Recognition of a Chitinolyticbacter BspC domain-containing protein by a minibinder

The surface that the binder covers on this target, a BspC domain-containing protein from Chitinolyticbacter, runs from a helix bearing both hydrophobic and charged side chains, through a loop, to a neighbouring strand. The 80-residue binder meets it mainly with its first and fourth helices. All structures and outcomes here come from computation, and none from measurement.

Target sequence: MNRLLLPLLLAAPLLASAAEAPQAVSADVIRCYERLLERVPKRTPYSSILASESQLAAGQVERQRSAFSSRISQPVDARVIIRGTGWRERTEVPLWLKCGLNNGQIVTWEVEKRVSQNPS

Starting binder: MSAAERRRRKILANLQRMAKREPISPPLRELIERLAEPDMTPAAMLRELRRFIAEHPDDSAPAALNLPFNAKRLEEALRQ

Each variant carries replacements in the binder and is compared with the template, the best design up to that point.

1. The first variant combines Asn14 to Val with Ala43 to Glu and is classed as affinity-enhancing by prediction. In helix 1, Asn14 hydrogen-bonds to the backbone of target Leu37, whereas Val14 rests against target Leu37 and Glu38. Binder Arg21 also gains a hydrogen bond to the backbone of target Thr44. Position 43 makes no lasting contact, so nonpolar packing by valine is the likelier cause, though it is not tested alone. Both replacements enter the template.

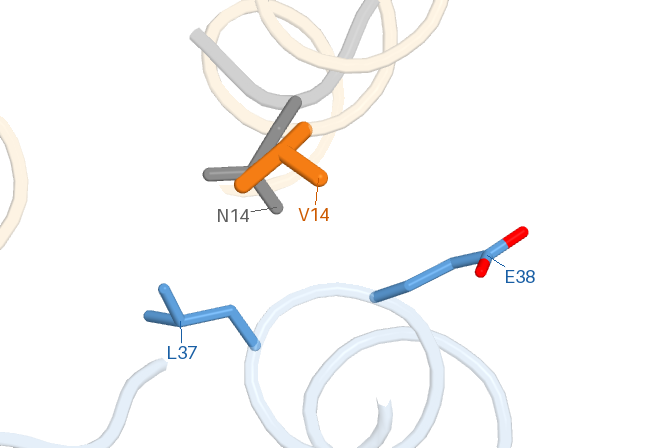
Asn14 to Val beside target Leu37 and Glu38, with the old side chain gray, the new one orange and target residues blue. Here and below, any dashes link polar atoms that lie close in one sampled model; the description keeps to bonds found in a majority of the models.

2. Val14 to Asn, Leu35 to Phe, Glu37 to Arg and Arg47 to Ala, when placed in the template, shift predicted binding unfavorably. The restored asparagine only grazes target Leu37 and Glu38, and the other replaced positions have no steady contact with the target. This again suggests that valine's packing helps, although indirect effects remain possible.

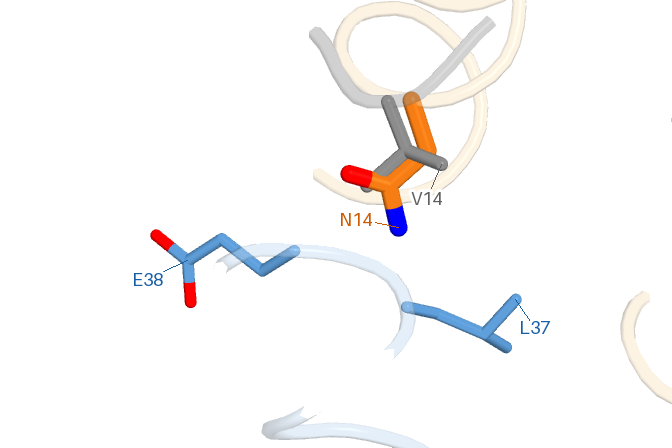
Val14 to Asn beside target Leu37 and Glu38.

3. For Arg21 to Gln, the computed binding outlook is strongly negative. From helix 1, the arginine hydrogen-bonds to the backbone of target Pro41, Thr44, Pro45 and Tyr46. Glutamine keeps only the packing against target Ser47. The long reach and multiple donors of arginine probably suit this stretch of backbone carbonyls.

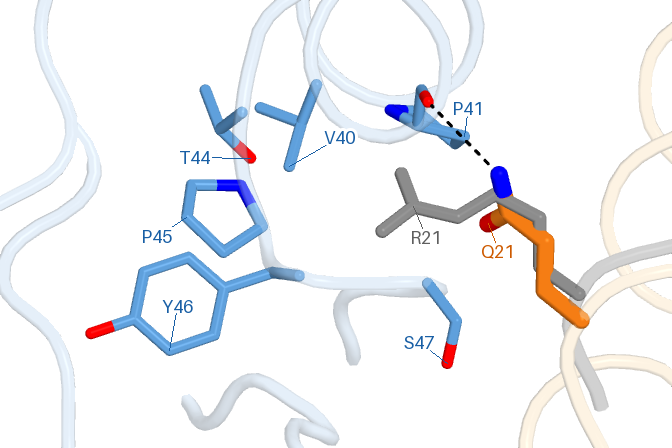
Arg21 to Gln beside target Pro41, Thr44, Pro45, Tyr46 and Ser47.

4. In terms of predicted binding, Pro62 to Arg with Arg73 to Glu makes the binder far inferior to the template. No reliable bound arrangement emerges. In helix 4 of the template, Pro62 lies against target Ser48 and Trp87, while Arg73 touches target Ile30 and forms a salt bridge with Glu34. Bulk at position 62 or charge repulsion at 73 could be responsible.

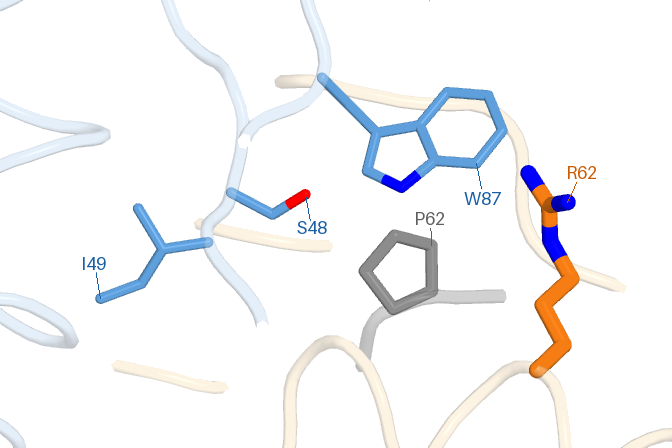
Pro62 to Arg, laid onto the template's pose, near target Ser48, Ile49 and Trp87.

5. With Arg7 to Tyr, Arg17 to Asp, Arg21 to His and Pro23 to Glu, the binder is expected to bind much less tightly. Tyr7 trades a salt bridge with target Glu34 for a hydrogen bond and packing, Asp17 largely lets go of target Pro41 and Lys42, and Glu23 pairs with target Arg90. His21 loses the backbone hydrogen bonds, which variant 3 suggests could be damaging enough by itself.

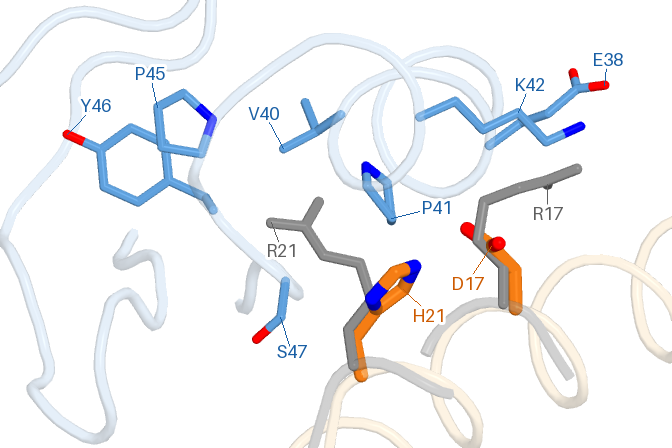
Arg21 to His and Arg17 to Asp near target Pro41, Lys42, Pro45, Tyr46 and Ser47.

6. Modelled binding by the variant with Arg7 to Asn and Pro62 to Leu trails that of the template by a wide margin. Its placement on the target is uncertain. Asparagine cannot reproduce the salt bridge to target Glu34, and leucine may not fit where proline meets target Trp87; the two effects cannot be separated here.

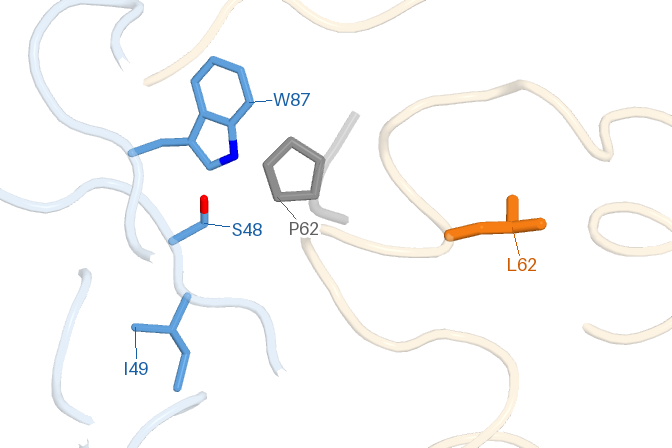
Pro62 to Leu, laid onto the template's pose, near target Ser48, Ile49 and Trp87.

7. Pro62 to Ile, made alone, is classed as strongly affinity-reducing by prediction. Again no dependable complex is found. Since arginine, leucine and isoleucine all accompany this result, the site at target Ser48 and Trp87 seems to need proline's compact ring or its backbone constraint, rather than hydrophobicity alone.

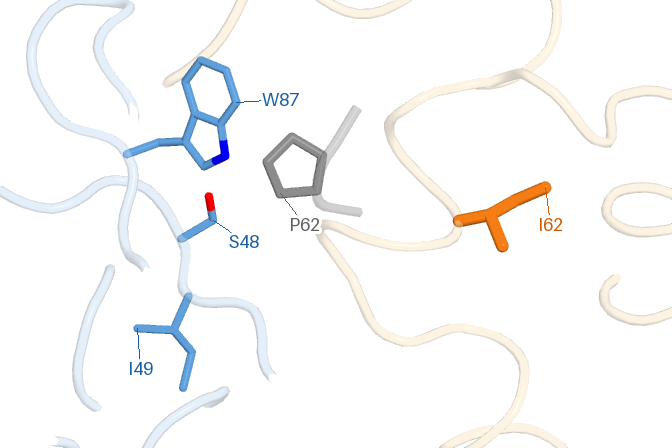
Pro62 to Ile, laid onto the template's pose, near target Ser48, Ile49 and Trp87.

8. Lys10 to Arg, when placed in the template, leaves predicted binding about where it was. The lysine in helix 1 has no persistent contact, while arginine forms a salt bridge with target Glu34. However, binder Arg73 loses its hold on that glutamate, and binder Lys72 parts from target Glu53. The gain and losses apparently cancel, and the template keeps lysine.

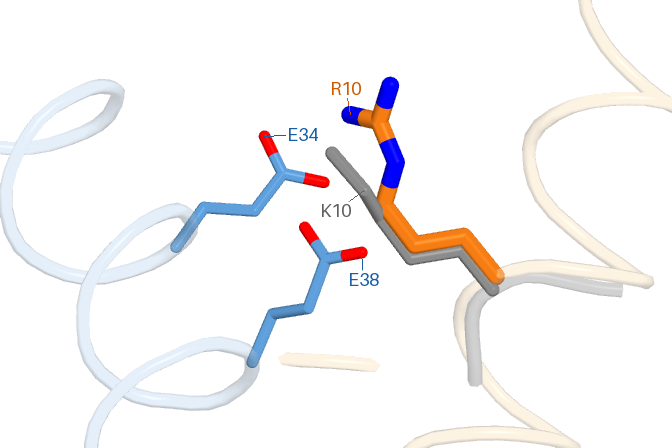
Lys10 to Arg beside target Glu34 and Glu38.

9. For Asn66 to Leu, the predicted binding outlook is sharply negative. From helix 4, asparagine hydrogen-bonds to target Tyr33 and the backbone of Ile49. Leucine instead packs against target Tyr33, Leu37 and Leu50. Binder Lys10 gains a salt bridge to target Glu34, but binder Val14 and Arg17 lose packing. The amide probably positions the binder in a way that nonpolar contact cannot.

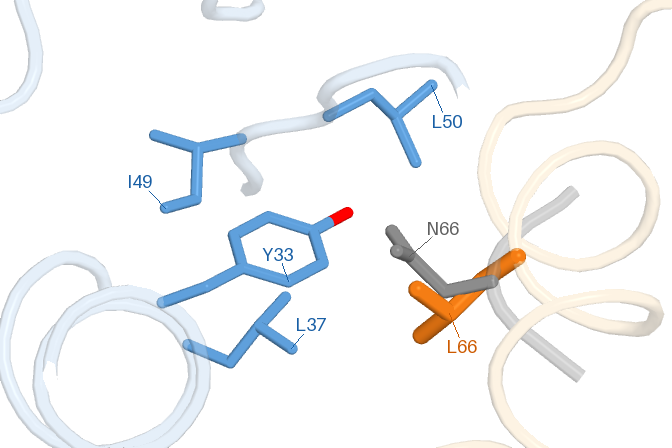
Asn66 to Leu among target Tyr33, Leu37, Ile49 and Leu50.

10. Together, Arg7 to Gln, Arg21 to Leu, Phe69 to Trp and Arg73 to Gln make the binder far inferior to the template in computed binding. The variant finds no convincing position on the target. It removes arginines that engage target Glu34 and the loop backbone, and enlarges the helix 4 ring lying among target Ile30, Tyr33, Glu34, Leu37 and Leu56. Tryptophan therefore cannot be judged separately.

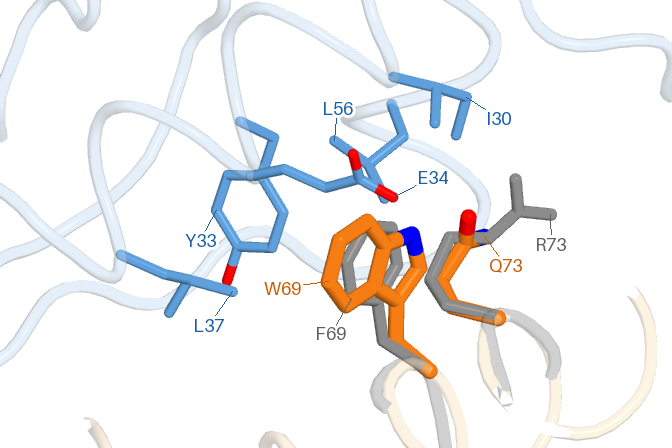
Phe69 to Trp and Arg73 to Gln, laid onto the template's pose, near target Ile30, Tyr33, Glu34, Leu37 and Leu56.

11. With Phe69 to Asn, the binder is expected to bind far more weakly. No trustworthy pose remains. A small polar amide presumably cannot cover the largely hydrophobic patch on the target that the phenyl ring occupies.

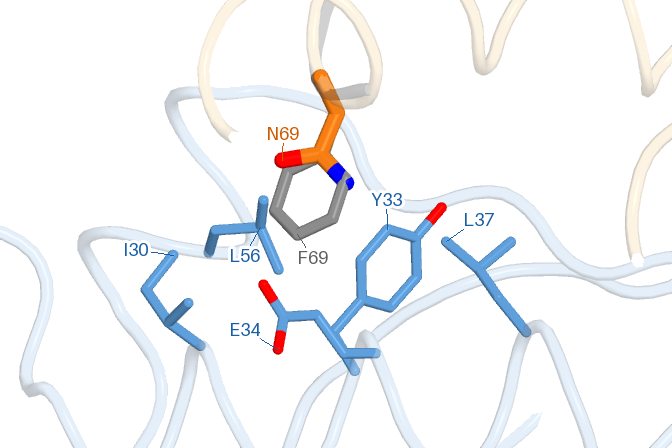
Phe69 to Asn, laid onto the template's pose, near target Ile30, Tyr33, Glu34, Leu37 and Leu56.

12. Predicted binding by the Arg7 to Lys variant surpasses that of the template. Lysine, in helix 1, preserves the salt bridge with target Glu34 and also packs against it. Binder Asn66 gains contact with target Leu37, while binder Lys72 loses its pairing with target Glu53. These small shifts do not clearly explain the gain. Lys7 joins the template.

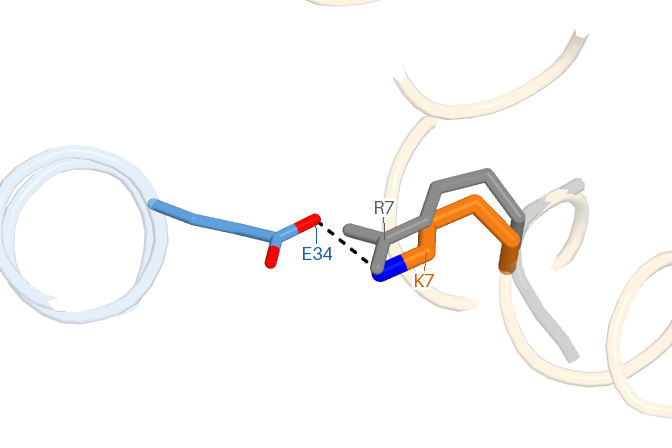
Arg7 to Lys beside target Glu34.

13. The variant with Lys7 to Gly, Arg17 to Met, Met18 to His and Asn70 to Tyr is classed as roughly affinity-neutral by prediction. Gly7 gives up target Glu34, and His18 only brushes target Ser48, against which methionine packed. Met17 keeps the contact with target Pro41 and Lys42 without the like charge, and Tyr70 settles on target Leu37, which asparagine scarcely reached. Gains may offset losses, and the salt bridge at position 7 appears dispensable in this setting. The template is unchanged.

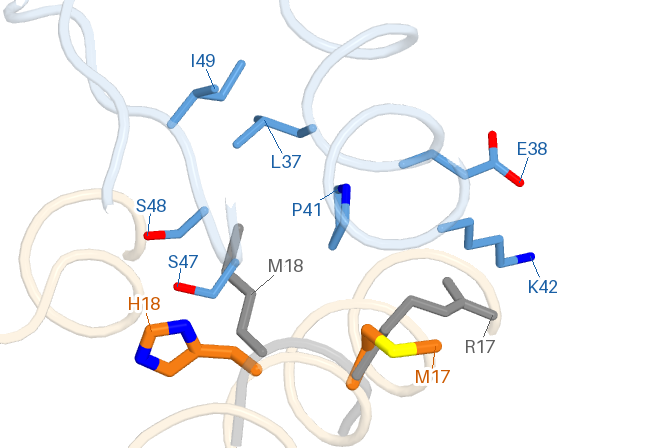
Arg17 to Met and Met18 to His near target Pro41, Lys42, Ser47 and Ser48.

14. Arg17 to Lys and Arg21 to Glu, when placed in the template, shift modelled binding very unfavorably. Lys17 retains target Pro41 but loses Lys42. Glu21 still touches target Ser47, but a carboxylate cannot donate hydrogen bonds to backbone carbonyls. As with glutamine and histidine, the missing bonds are the likely cause.

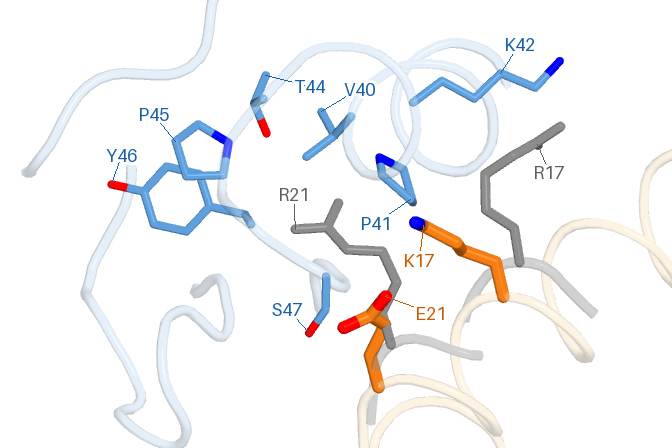
Arg21 to Glu and Arg17 to Lys near target Pro41, Lys42, Thr44, Pro45, Tyr46 and Ser47.

15. For Leu65 to Met, the computed binding outlook is heavily negative. Leu65, in helix 4, packs against target Leu50; with methionine, the binder cannot be placed with confidence. A flexible chain may support this contact less well, but the contacts do not account for so large an effect.

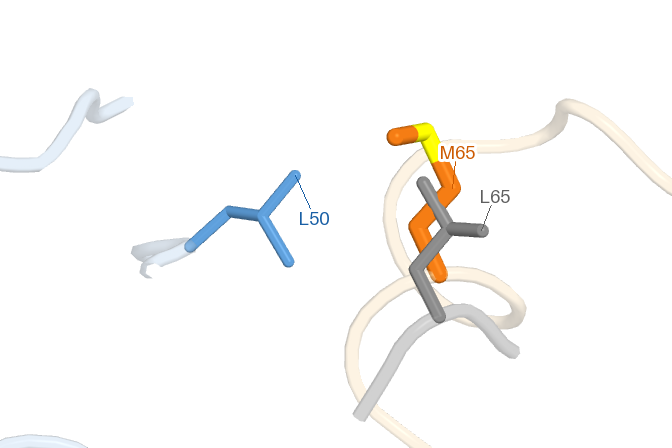
Leu65 to Met, laid onto the template's pose, near target Leu50.

16. In terms of predicted binding, Lys10 to Arg, Ile24 to Val, Leu65 to Phe and Asn70 to Phe make the binder superior to the template. Phe65 extends the contact from target Leu50 to Ala51 and Ser52, and Phe70 packs against target Leu37. Arg10 now pairs with target Glu38, though close to the like charge of target Arg35, while Val24 makes no steady contact. Binder Pro62 gains target Leu50, and binder Lys72 regains target Glu53. Broader packing by rigid rings is a plausible cause, but no replacement earns the credit alone. All four are carried forward.

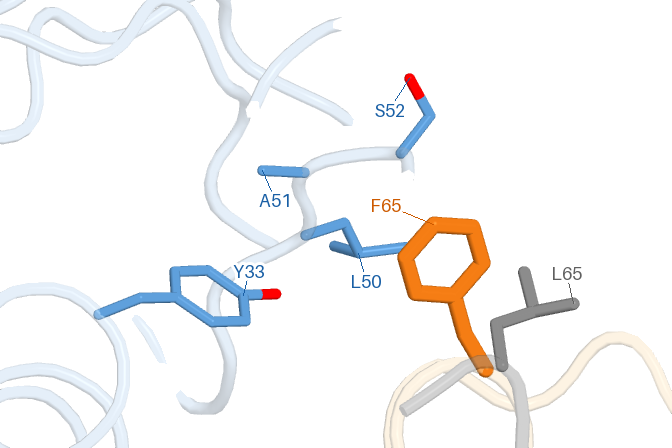
Leu65 to Phe beside target Tyr33, Leu50, Ala51 and Ser52.

17. With Asn66 to Asp and Phe70 to Leu, the binder is expected to bind much less tightly. The complex is no longer reliably defined. Aspartate keeps asparagine's shape but lacks its hydrogen-bond donor and brings charge next to target Tyr33 and Ile49, while leucine offers target Leu37 a smaller surface. Variant 9 makes the lost amide the stronger suspect.

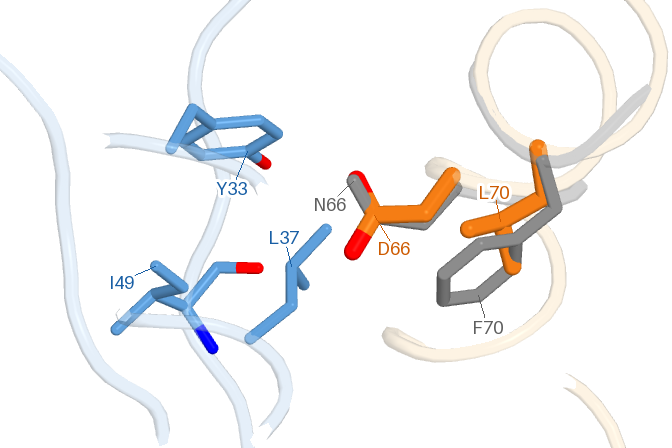
Asn66 to Asp and Phe70 to Leu, laid onto the template's pose, near target Tyr33, Leu37 and Ile49.

The best design is variant 16, which has a confidently modelled interface and is predicted to bind far better than the starting binder. It carries Lys7, Arg10, Val14, Val24, Glu43, Phe65 and Phe70.

Final binder: MSAAERKRRRILAVLQRMAKREPVSPPLRELIERLAEPDMTPEAMLRELRRFIAEHPDDSAPAAFNLPFFAKRLEEALRQ

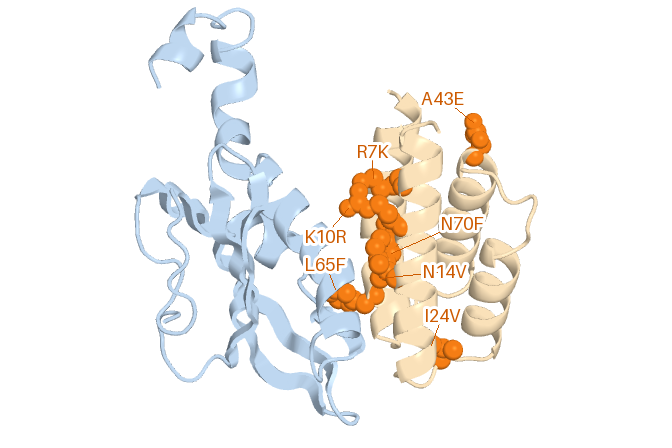
The final complex, with the target pale blue, the binder pale orange and side chains that differ from the start as orange spheres.

The predictions favor a binder anchored by Arg21 against the target's loop backbone, Pro62 against target Trp87, the Asn66 amide between target Tyr33 and Ile49, and Phe69 on the hydrophobic patch around target Ile30 and Leu37. Position 65 is also sensitive, accepting leucine or phenylalanine against target Leu50. On evidence from combined replacements, they also favor valine at 14 and an aromatic ring at 70, both covering target Leu37. Basic side chains complement the target's glutamates, with lysine preferred to arginine at 7, but an extra salt bridge need not help. The changes to avoid are shorter or acidic side chains at 21, larger ones at 62, loss of the amide at 66, methionine at 65 and a small polar residue at 69.